Residue replacements in a minibinder against a Streptosporangiaceae serine hydrolase

The binder covers a surface of a Streptosporangiaceae serine hydrolase that is built mainly from helices and loops, where aromatic and aliphatic side chains lie among polar groups. The binder is a 63-residue miniprotein with four helices. All structures and binding outcomes described here come from computation, not from measurement.

Target sequence: MQSTMLCQGDHVVSKSIQKLFADASCDGWLCVLDIDGTAEVHVGGDDLVVAASVFKVAIAVEVFRQADAGHFDLQDRVRIRPNARTVGPTGFSTFADEVDASIRDLTRMMLVVSDNAATDILIDRVGLDRVRATLTELGLKVTAIPFSLQGMLDSIGQDARFTDWAELTHATATARSADESQELQERLWSSRAMQPEHAIRTTAREMARLLRLIWRDEAGPAEACAQVRHLMAQQVTKNRLAMGFQRDVRVAAKSGSLFGVIRNEIGVLERTDGRRYAAAVFTRAHRPWINENEINTVIGTAAALAIDQINRKAPGAEAP

Starting binder sequence: GSRLALPVFGAFYDDDEAIEAVMSPEALEELQEVLREAVERGESTPQELQRAFNDHVRERMRR

Predicted structure:
Amino acid sequence: MQSTMLCQGDHVVSKSIQKLFADASCDGWLCVLDIDGTAEVHVGGDDLVVAASVFKVAIAVEVFRQADAGHFDLQDRVRIRPNARTVGPTGFSTFADEVDASIRDLTRMMLVVSDNAATDILIDRVGLDRVRATLTELGLKVTAIPFSLQGMLDSIGQDARFTDWAELTHATATARSADESQELQERLWSSRAMQPEHAIRTTAREMARLLRLIWRDEAGPAEACAQVRHLMAQQVTKNRLAMGFQRDVRVAAKSGSLFGVIRNEIGVLERTDGRRYAAAVFTRAHRPWINENEINTVIGTAAALAIDQINRKAPGAEAP
Amino acid sequence: GSRLALPVFGAFYDDDEAIEAVMSPEALEELQEVLREAVERGESTPQELQRAFNDHVRERMRR
Repeated sequence: MQSTMLCQGDHVVSKSIQKLFADASCDGWLCVLDIDGTAEVHVGGDDLVVAASVFKVAIAVEVFRQADAGHFDLQDRVRIRPNARTVGPTGFSTFADEVDASIRDLTRMMLVVSDNAATDILIDRVGLDRVRATLTELGLKVTAIPFSLQGMLDSIGQDARFTDWAELTHATATARSADESQELQERLWSSRAMQPEHAIRTTAREMARLLRLIWRDEAGPAEACAQVRHLMAQQVTKNRLAMGFQRDVRVAAKSGSLFGVIRNEIGVLERTDGRRYAAAVFTRAHRPWINENEINTVIGTAAALAIDQINRKAPGAEAP
Repeated sequence: GSRLALPVFGAFYDDDEAIEAVMSPEALEELQEVLREAVERGESTPQELQRAFNDHVRERMRR
């Protein structure tokens, strides 16, 4: 293994990446690695971070592993009733009427548009205990998914001193005063879902390693890994990693966003020459809903700088 | 004023145009009234309130 942590160029690029995050008024964490080699660049790559929706990649891995093992067929149907859907801005929770969808299409909605309702249905099907066991088997020691998305929402309600999410949303809709609102907002930002040690959580290095396992057919059966790659290539949003690259780079990615503070993306960048890089970038804005466009762009710029440094470290004397 | 509805109902939003559509004090006041009216109609489940929020965000984006 190359000793990339003490290379002079690594120190320079790491400082440049830190400056990008600082100039955007956010904290940032990054790990980029050469999928087919040993080179990597990181900034806080072992620090615990709030994953937000990037955890959905781990759910997809488990769905396709279980389907391959014969626990269910991807064509199995699920009825999705209007009032049993975990809320979100996209996906089945925005549909007016009952929907009947396959496990395959639920998984597509989860990864392509970050569908929260589809996510919780899939979690119920595969089991969080099984997902945790798979993460351990794959060597992801600190990545944890302590609850479903509905469980996360209910925990936010509880931390805000309500029974659950439903009670919190009712109180929000009927709020009487600015003072009441300010106290409640302060409790939301301090909730366990926003604290790395209690959240759906990971590290930049563990997510980059998971992507490498998926792209090398090592996260499960080859067909299961191929299905995850196929869906990640179809993510509709292109405003983060992709912003750092031209059309000669293919991007397969999964974003994550939470409370206007957390903005993440993990993905694989494949050049036309076949070189493949796993990138995992996590950010935490210093205040809610500041610099959204700038932070989204910085995610891609930071990944590009890291990849350029990896390329300089591998000048063609790579092992066969 | 109050920006409570944005943290609660906008938790997963990452669309800059959607956020900008409801960030002004005026827009937040309209949003609060939309949600209050939904409750008055008996549409007070989290799903019904989220739909009212989402619909209002889309309406503001068309302006």

Each design makes one replacement in the parent, meaning the best binder so far, and is compared with it.

The T45L design is predicted to be strongly affinity-reducing. Binder Thr45 lies in the loop before helix 4 and has no steady contact with the target, yet with leucine there the binder cannot be placed reliably. The contacts do not explain this, although threonine often caps the start of a helix, which leucine's side chain cannot do.

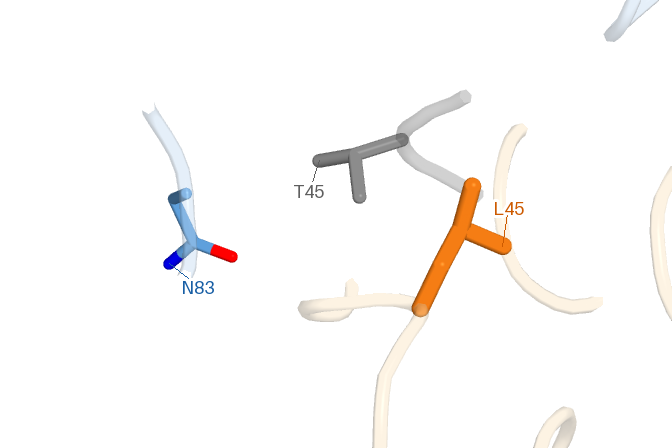
T45L laid onto the parent's pose near target Asn83, with the old side chain gray, the new one orange and target residues blue. In every panel, a dashed line is a polar contact in that particular model; the text goes by what most predictions agree on, which may be fewer bonds.

Judged against the parent, the Q50D design has a looser predicted hold on the target. Gln50, in binder helix 4, packs against target Val87, and aspartate keeps that contact. A shorter, charged side chain is probably a poorer neighbor for the nonpolar valine.

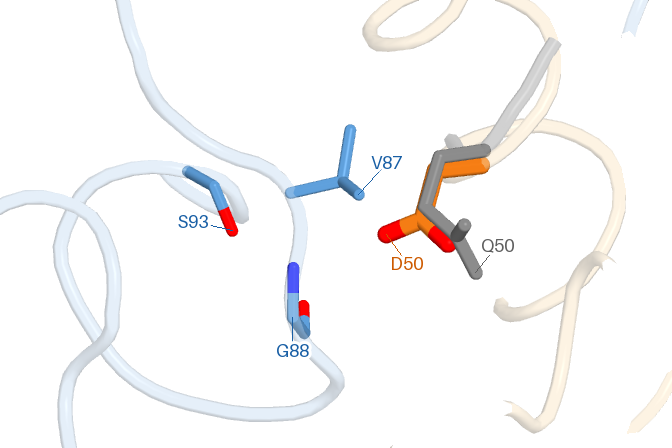
Q50D with target Val87, Gly88 and Ser93.

Q32L brings a predicted loss of affinity. Gln32, in binder helix 3, hydrogen-bonds to the backbone of target Thr172 and Ala173, whereas leucine only grazes them. A new contact between binder Pro7 and target Leu188 does not compensate, suggesting that this stretch of backbone is better served by a polar partner.

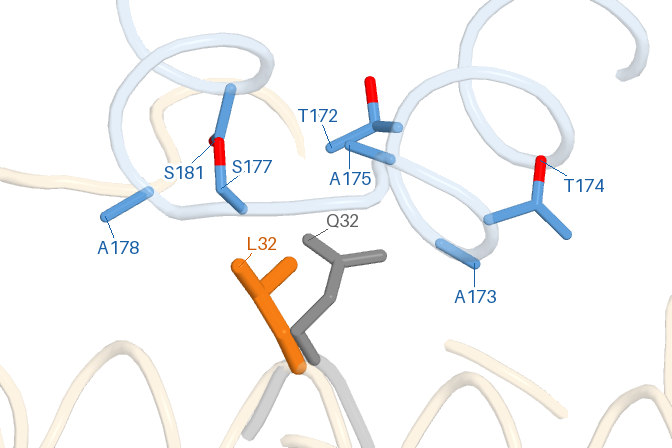
Q32L with target Thr172, Ala173, Thr174 and Ala175.

With L6E, the computed affinity falls sharply. Leu6, in binder helix 1, rests against target Trp289, and the glutamate design has no dependable bound arrangement. Putting a carboxylate in place of a hydrocarbon beside the indole ring likely sacrifices hydrophobic packing.

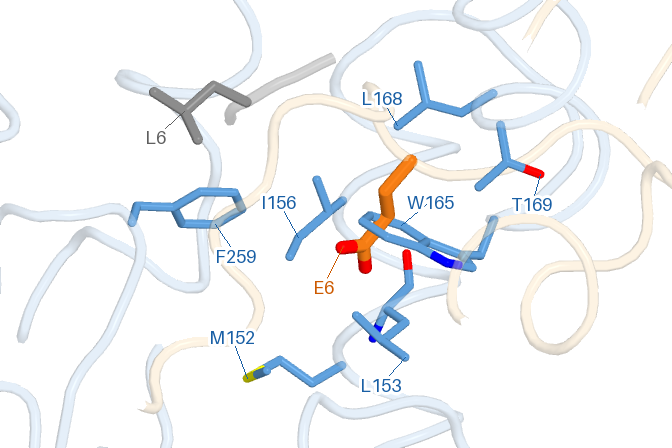
L6E laid onto the parent's pose, with target Met152, Leu153, Trp165 and Phe259.

L49E is classed as strongly affinity-reducing in the prediction. Leu49, in binder helix 4, packs against target Thr169 and Ala173, and with glutamate the binding mode becomes uncertain. A charge here would presumably have to shed water without finding an opposite charge.

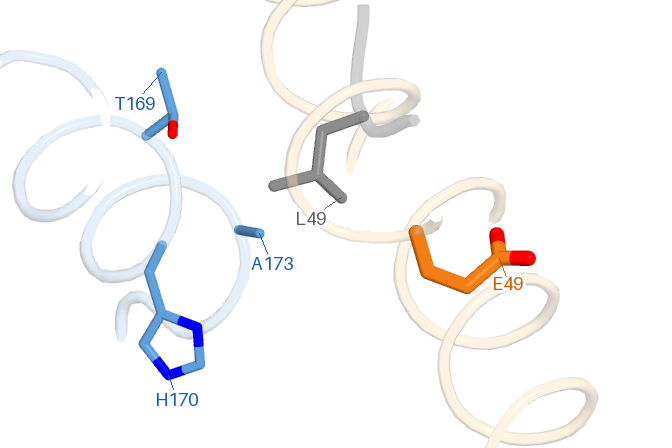
L49E superposed on the parent's pose, with target Thr169, His170 and Ala173.

Relative to the parent, the modelled hold of the L49G design is far looser. Glycine removes the side chain that meets target Thr169 and Ala173, and again no reliable complex emerges. Since this replacement adds no charge, the two results together point to a need for leucine's nonpolar bulk, though glycine may also destabilize the helix.

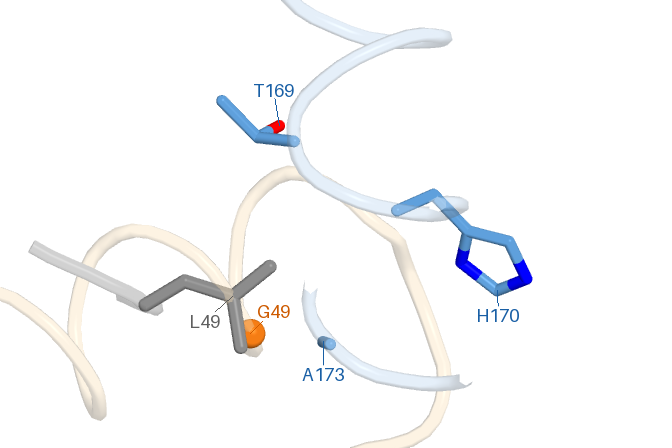
L49G superposed on the parent's pose, with target Thr169, His170 and Ala173.

D14E yields a predicted gain in affinity. Asp14, in the binder loop after helix 1, only brushes target Asn239, Arg240, Ser255, Ser257 and Asn296. Glutamate hydrogen-bonds to both serines and packs against Ser257, so its extra methylene appears to bring the same charge within reach of partners. Elsewhere, binder Leu4 and Pro7 gain contacts with target Gln185 and Leu188, respectively, while binder Glu20 comes near the like-charged target Glu292. D14E is carried forward, and this design becomes the parent.

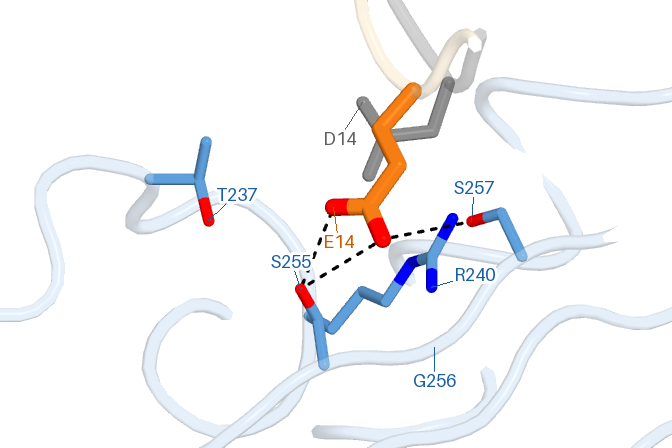
D14E with target Arg240, Ser255, Gly256 and Ser257.

With P46N, the expected affinity drops steeply. Pro46, at the start of binder helix 4, sits against target Ala166, and the asparagine design cannot be positioned with confidence. Proline may supply both a compact nonpolar surface and a rigid helix start, neither of which asparagine reproduces.

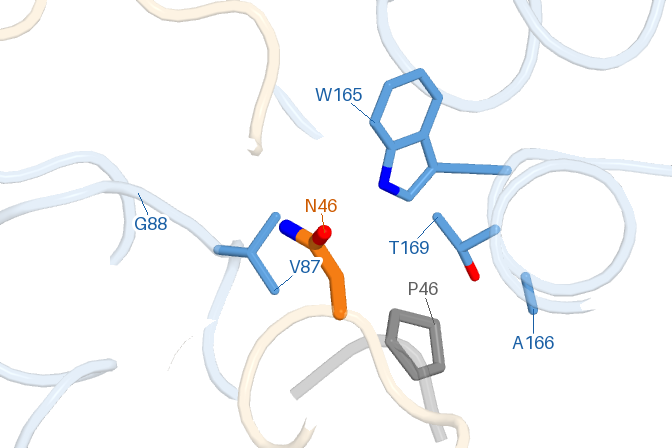
P46N laid onto the parent's pose, with target Val87, Trp165 and Ala166.

The prediction for A11W is a large reduction in affinity. Binder Ala11, in the loop after helix 1, packs against target Phe259 and shares a backbone-to-backbone hydrogen bond with it. Tryptophan touches target Pro89, Leu153 and Phe259 but lacks that bond. Binder Asp16, Val39 and Pro46 gain contacts, while binder Phe12 loses target Met152 and binder Leu4 loses target Leu184 and Gln185. The large ring seems to push the loop out of register and shift the binder.

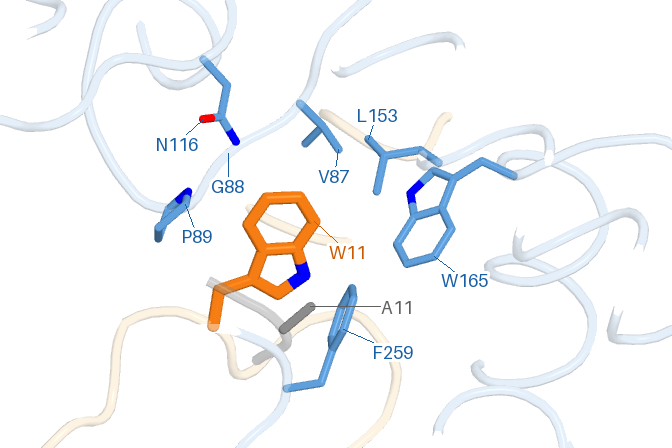
A11W with target Pro89, Leu153, Trp165 and Phe259.

Compared with the parent, the F12M design has a predicted hold that is neither clearly firmer nor looser. Binder Phe12, in the same loop, packs among target Pro89, Met152, Leu153 and Leu258, of which methionine retains only Leu153. A flexible hydrophobic side chain apparently serves about as well despite touching less. The parent keeps phenylalanine.

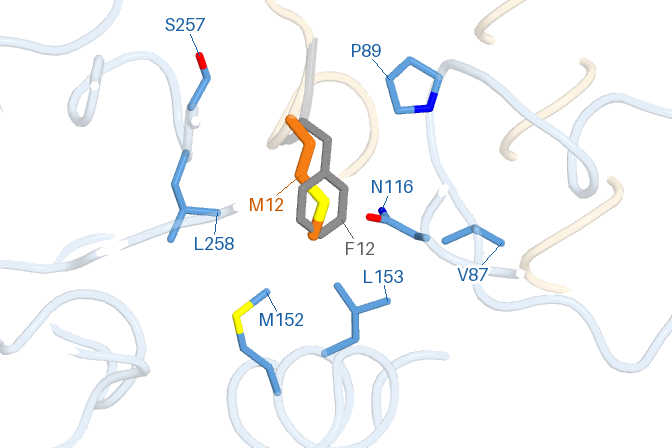
F12M with target Pro89, Met152, Leu153 and Leu258.

F9Y leads to a large predicted loss of affinity. Phe9, in binder helix 1, lies against target Thr169 and Thr172. Tyrosine keeps both contacts and adds a hydrogen bond to the Thr169 backbone, while target Trp289 loses binder Pro7 and gains binder Met23. These changes do not readily account for so large a loss, but accommodating the hydroxyl may cost more than its bond returns.

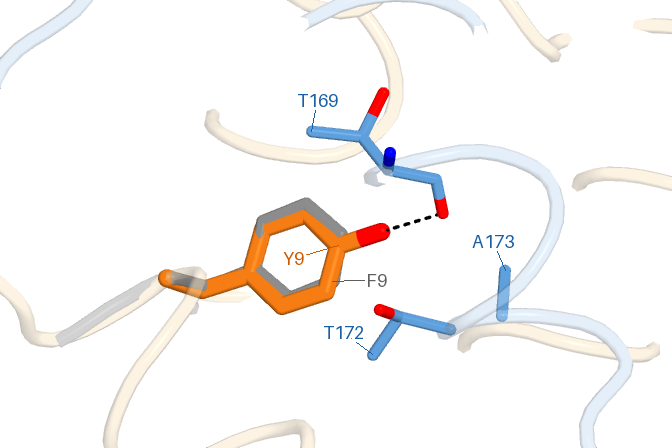
F9Y with target Thr169, Thr172 and Ala173.

With G10F, the modelled affinity falls. Gly10, at the end of binder helix 1, hardly reaches target Trp289. Phenylalanine packs against that ring, as does binder Met23, but binder Leu6 loses its contact there and binder Val8 parts from target Thr169. The added bulk appears to displace existing packing.

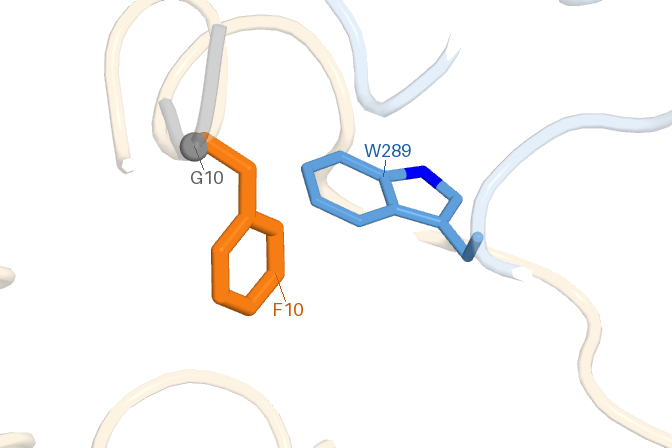
G10F with target Trp289.

L6Y is computed to be affinity-reducing. Tyrosine, like binder Leu6, packs against target Trp289, while binder Leu4 exchanges target Gln185 for Ala175 and binder Glu20 is no longer close to target Glu292. The contacts offer no clear cause. Taken with L6E, the result suggests that this position suits a nonpolar side chain of leucine's size and shape.

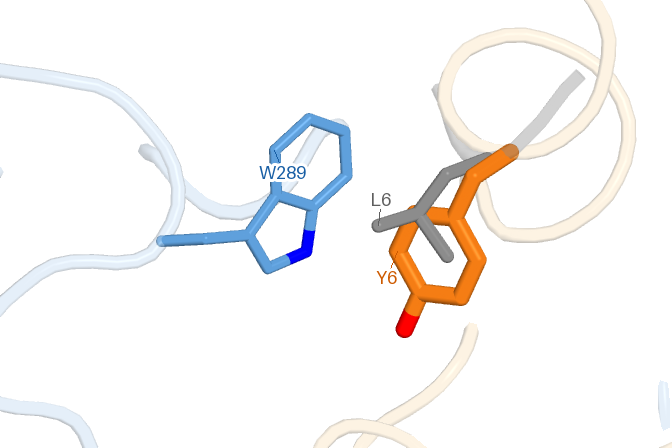
L6Y with target Trp289.

Set against the parent, the E14F design is expected to hold the target more loosely. Binder Glu14 hydrogen-bonds to target Ser255 and Ser257, whereas phenylalanine packs against target Thr90 and Thr237. Since both the shorter aspartate and the nonpolar ring fare worse than glutamate, the site probably rewards reach and hydrogen bonding together.

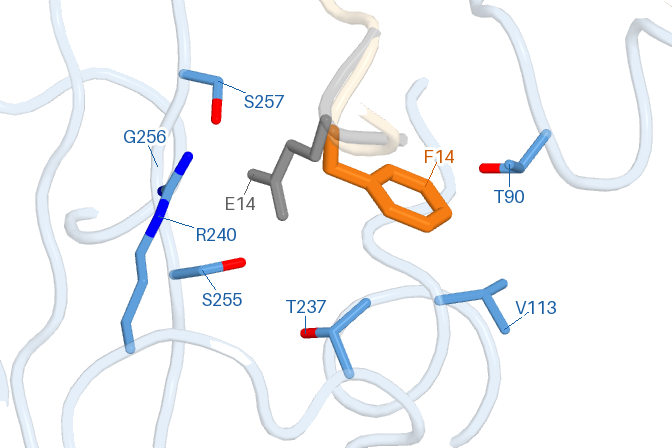
E14F with target Thr90, Thr237, Ser255 and Ser257.

I19Y results in a predicted affinity loss. Ile19, in binder helix 2, leans on target Trp289. Tyrosine keeps this contact, hydrogen-bonds to the tryptophan's backbone and packs against target Glu292, which is no longer near binder Glu20. These seemingly favorable changes leave the loss unexplained, though compact isoleucine may simply fit better.

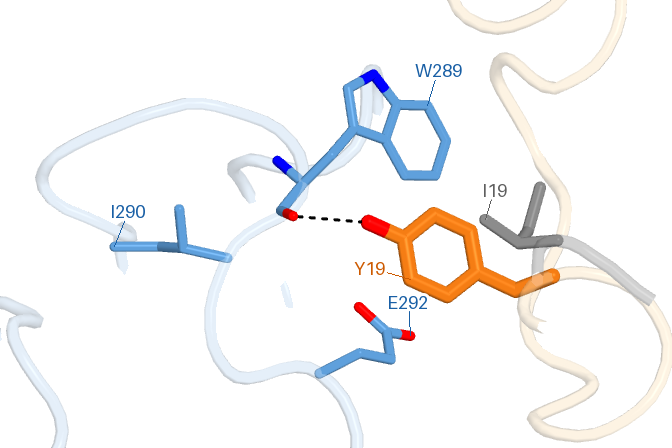
I19Y with target Trp289, Ile290 and Glu292.

With P7A, the predicted affinity rises. Pro7, in binder helix 1, touches target Leu188, Trp189 and Trp289. Alanine keeps only Trp189, and binder Val8 loses target Thr169, so added packing is not the explanation. Alanine restores a backbone amide hydrogen and favors helical structure, which may let helix 1 adopt a better shape. P7A joins D14E in the parent.

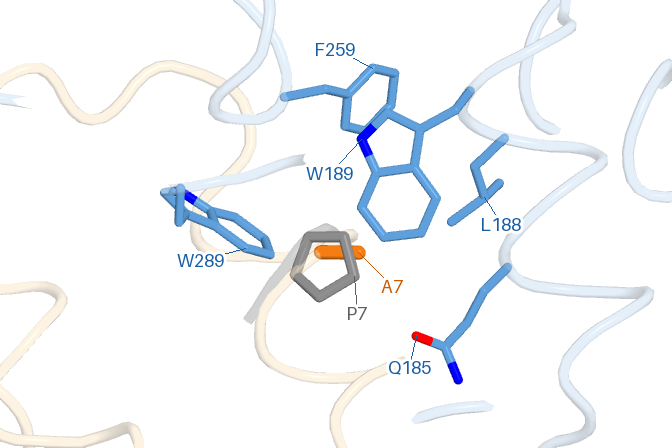
P7A with target Leu188, Trp189 and Trp289.

F12N is predicted to be affinity-reducing. In place of binder Phe12, asparagine still touches target Pro89 and forms hydrogen bonds to target Asn116 and the backbone of target Ser257, but it gives up target Met152, Leu153 and Leu258. Given that methionine is tolerated, hydrophobic character seems to matter more here than either an aromatic ring or added hydrogen bonds.

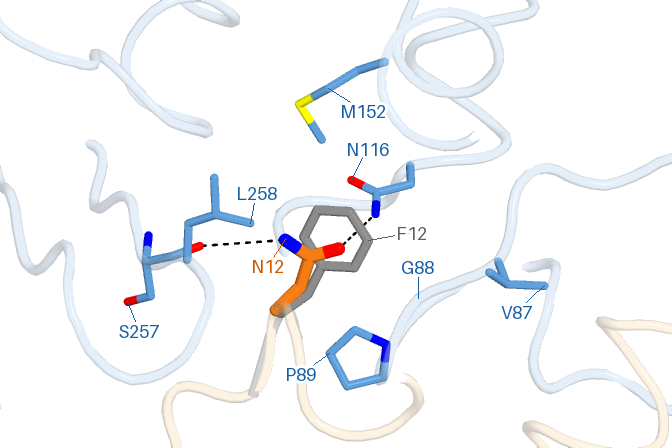
F12N with target Pro89, Asn116, Met152, Ser257 and Leu258.

The best design overall carries P7A and D14E. It is predicted to bind far better than the starting binder, and its interface is modelled with confidence.

Final binder sequence: GSRLALAVFGAFYEDDEAIEAVMSPEALEELQEVLREAVERGESTPQELQRAFNDHVRERMRR

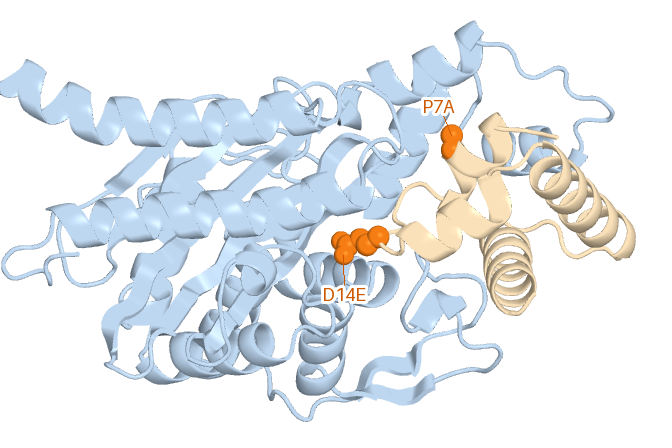
The whole final complex, with the target pale blue, the binder pale orange and the side chains changed by P7A and D14E as orange spheres.

The predictions favor a binder that covers this target with closely fitted nonpolar side chains. Binder Leu6 and Ile19 meet target Trp289, while binder Phe9, Pro46 and Leu49 cover the target helix running through Ala166, Thr169, Thr172 and Ala173. Binder position 12 accepts phenylalanine or methionine against target Leu153. Small residues are preferred nearby in the binder: alanine over proline at position 7, glycine over phenylalanine at 10, and alanine over tryptophan at 11, where the backbone pairs with target Phe259.

The favored polar residues are those long enough to reach their partners, namely binder Glu14 for target Ser255 and Ser257, binder Gln32 for the backbone of target Thr172 and Ala173, and the uncharged binder Gln50 beside target Val87. Binder Thr45 is also worth keeping despite having no steady contact. The predictions argue against putting charge at the packing positions, stripping away their nonpolar bulk, or crowding the small ones. They also disfavor tyrosine at binder positions 6, 9 and 19 and asparagine at 12, even where the replacement adds a hydrogen bond.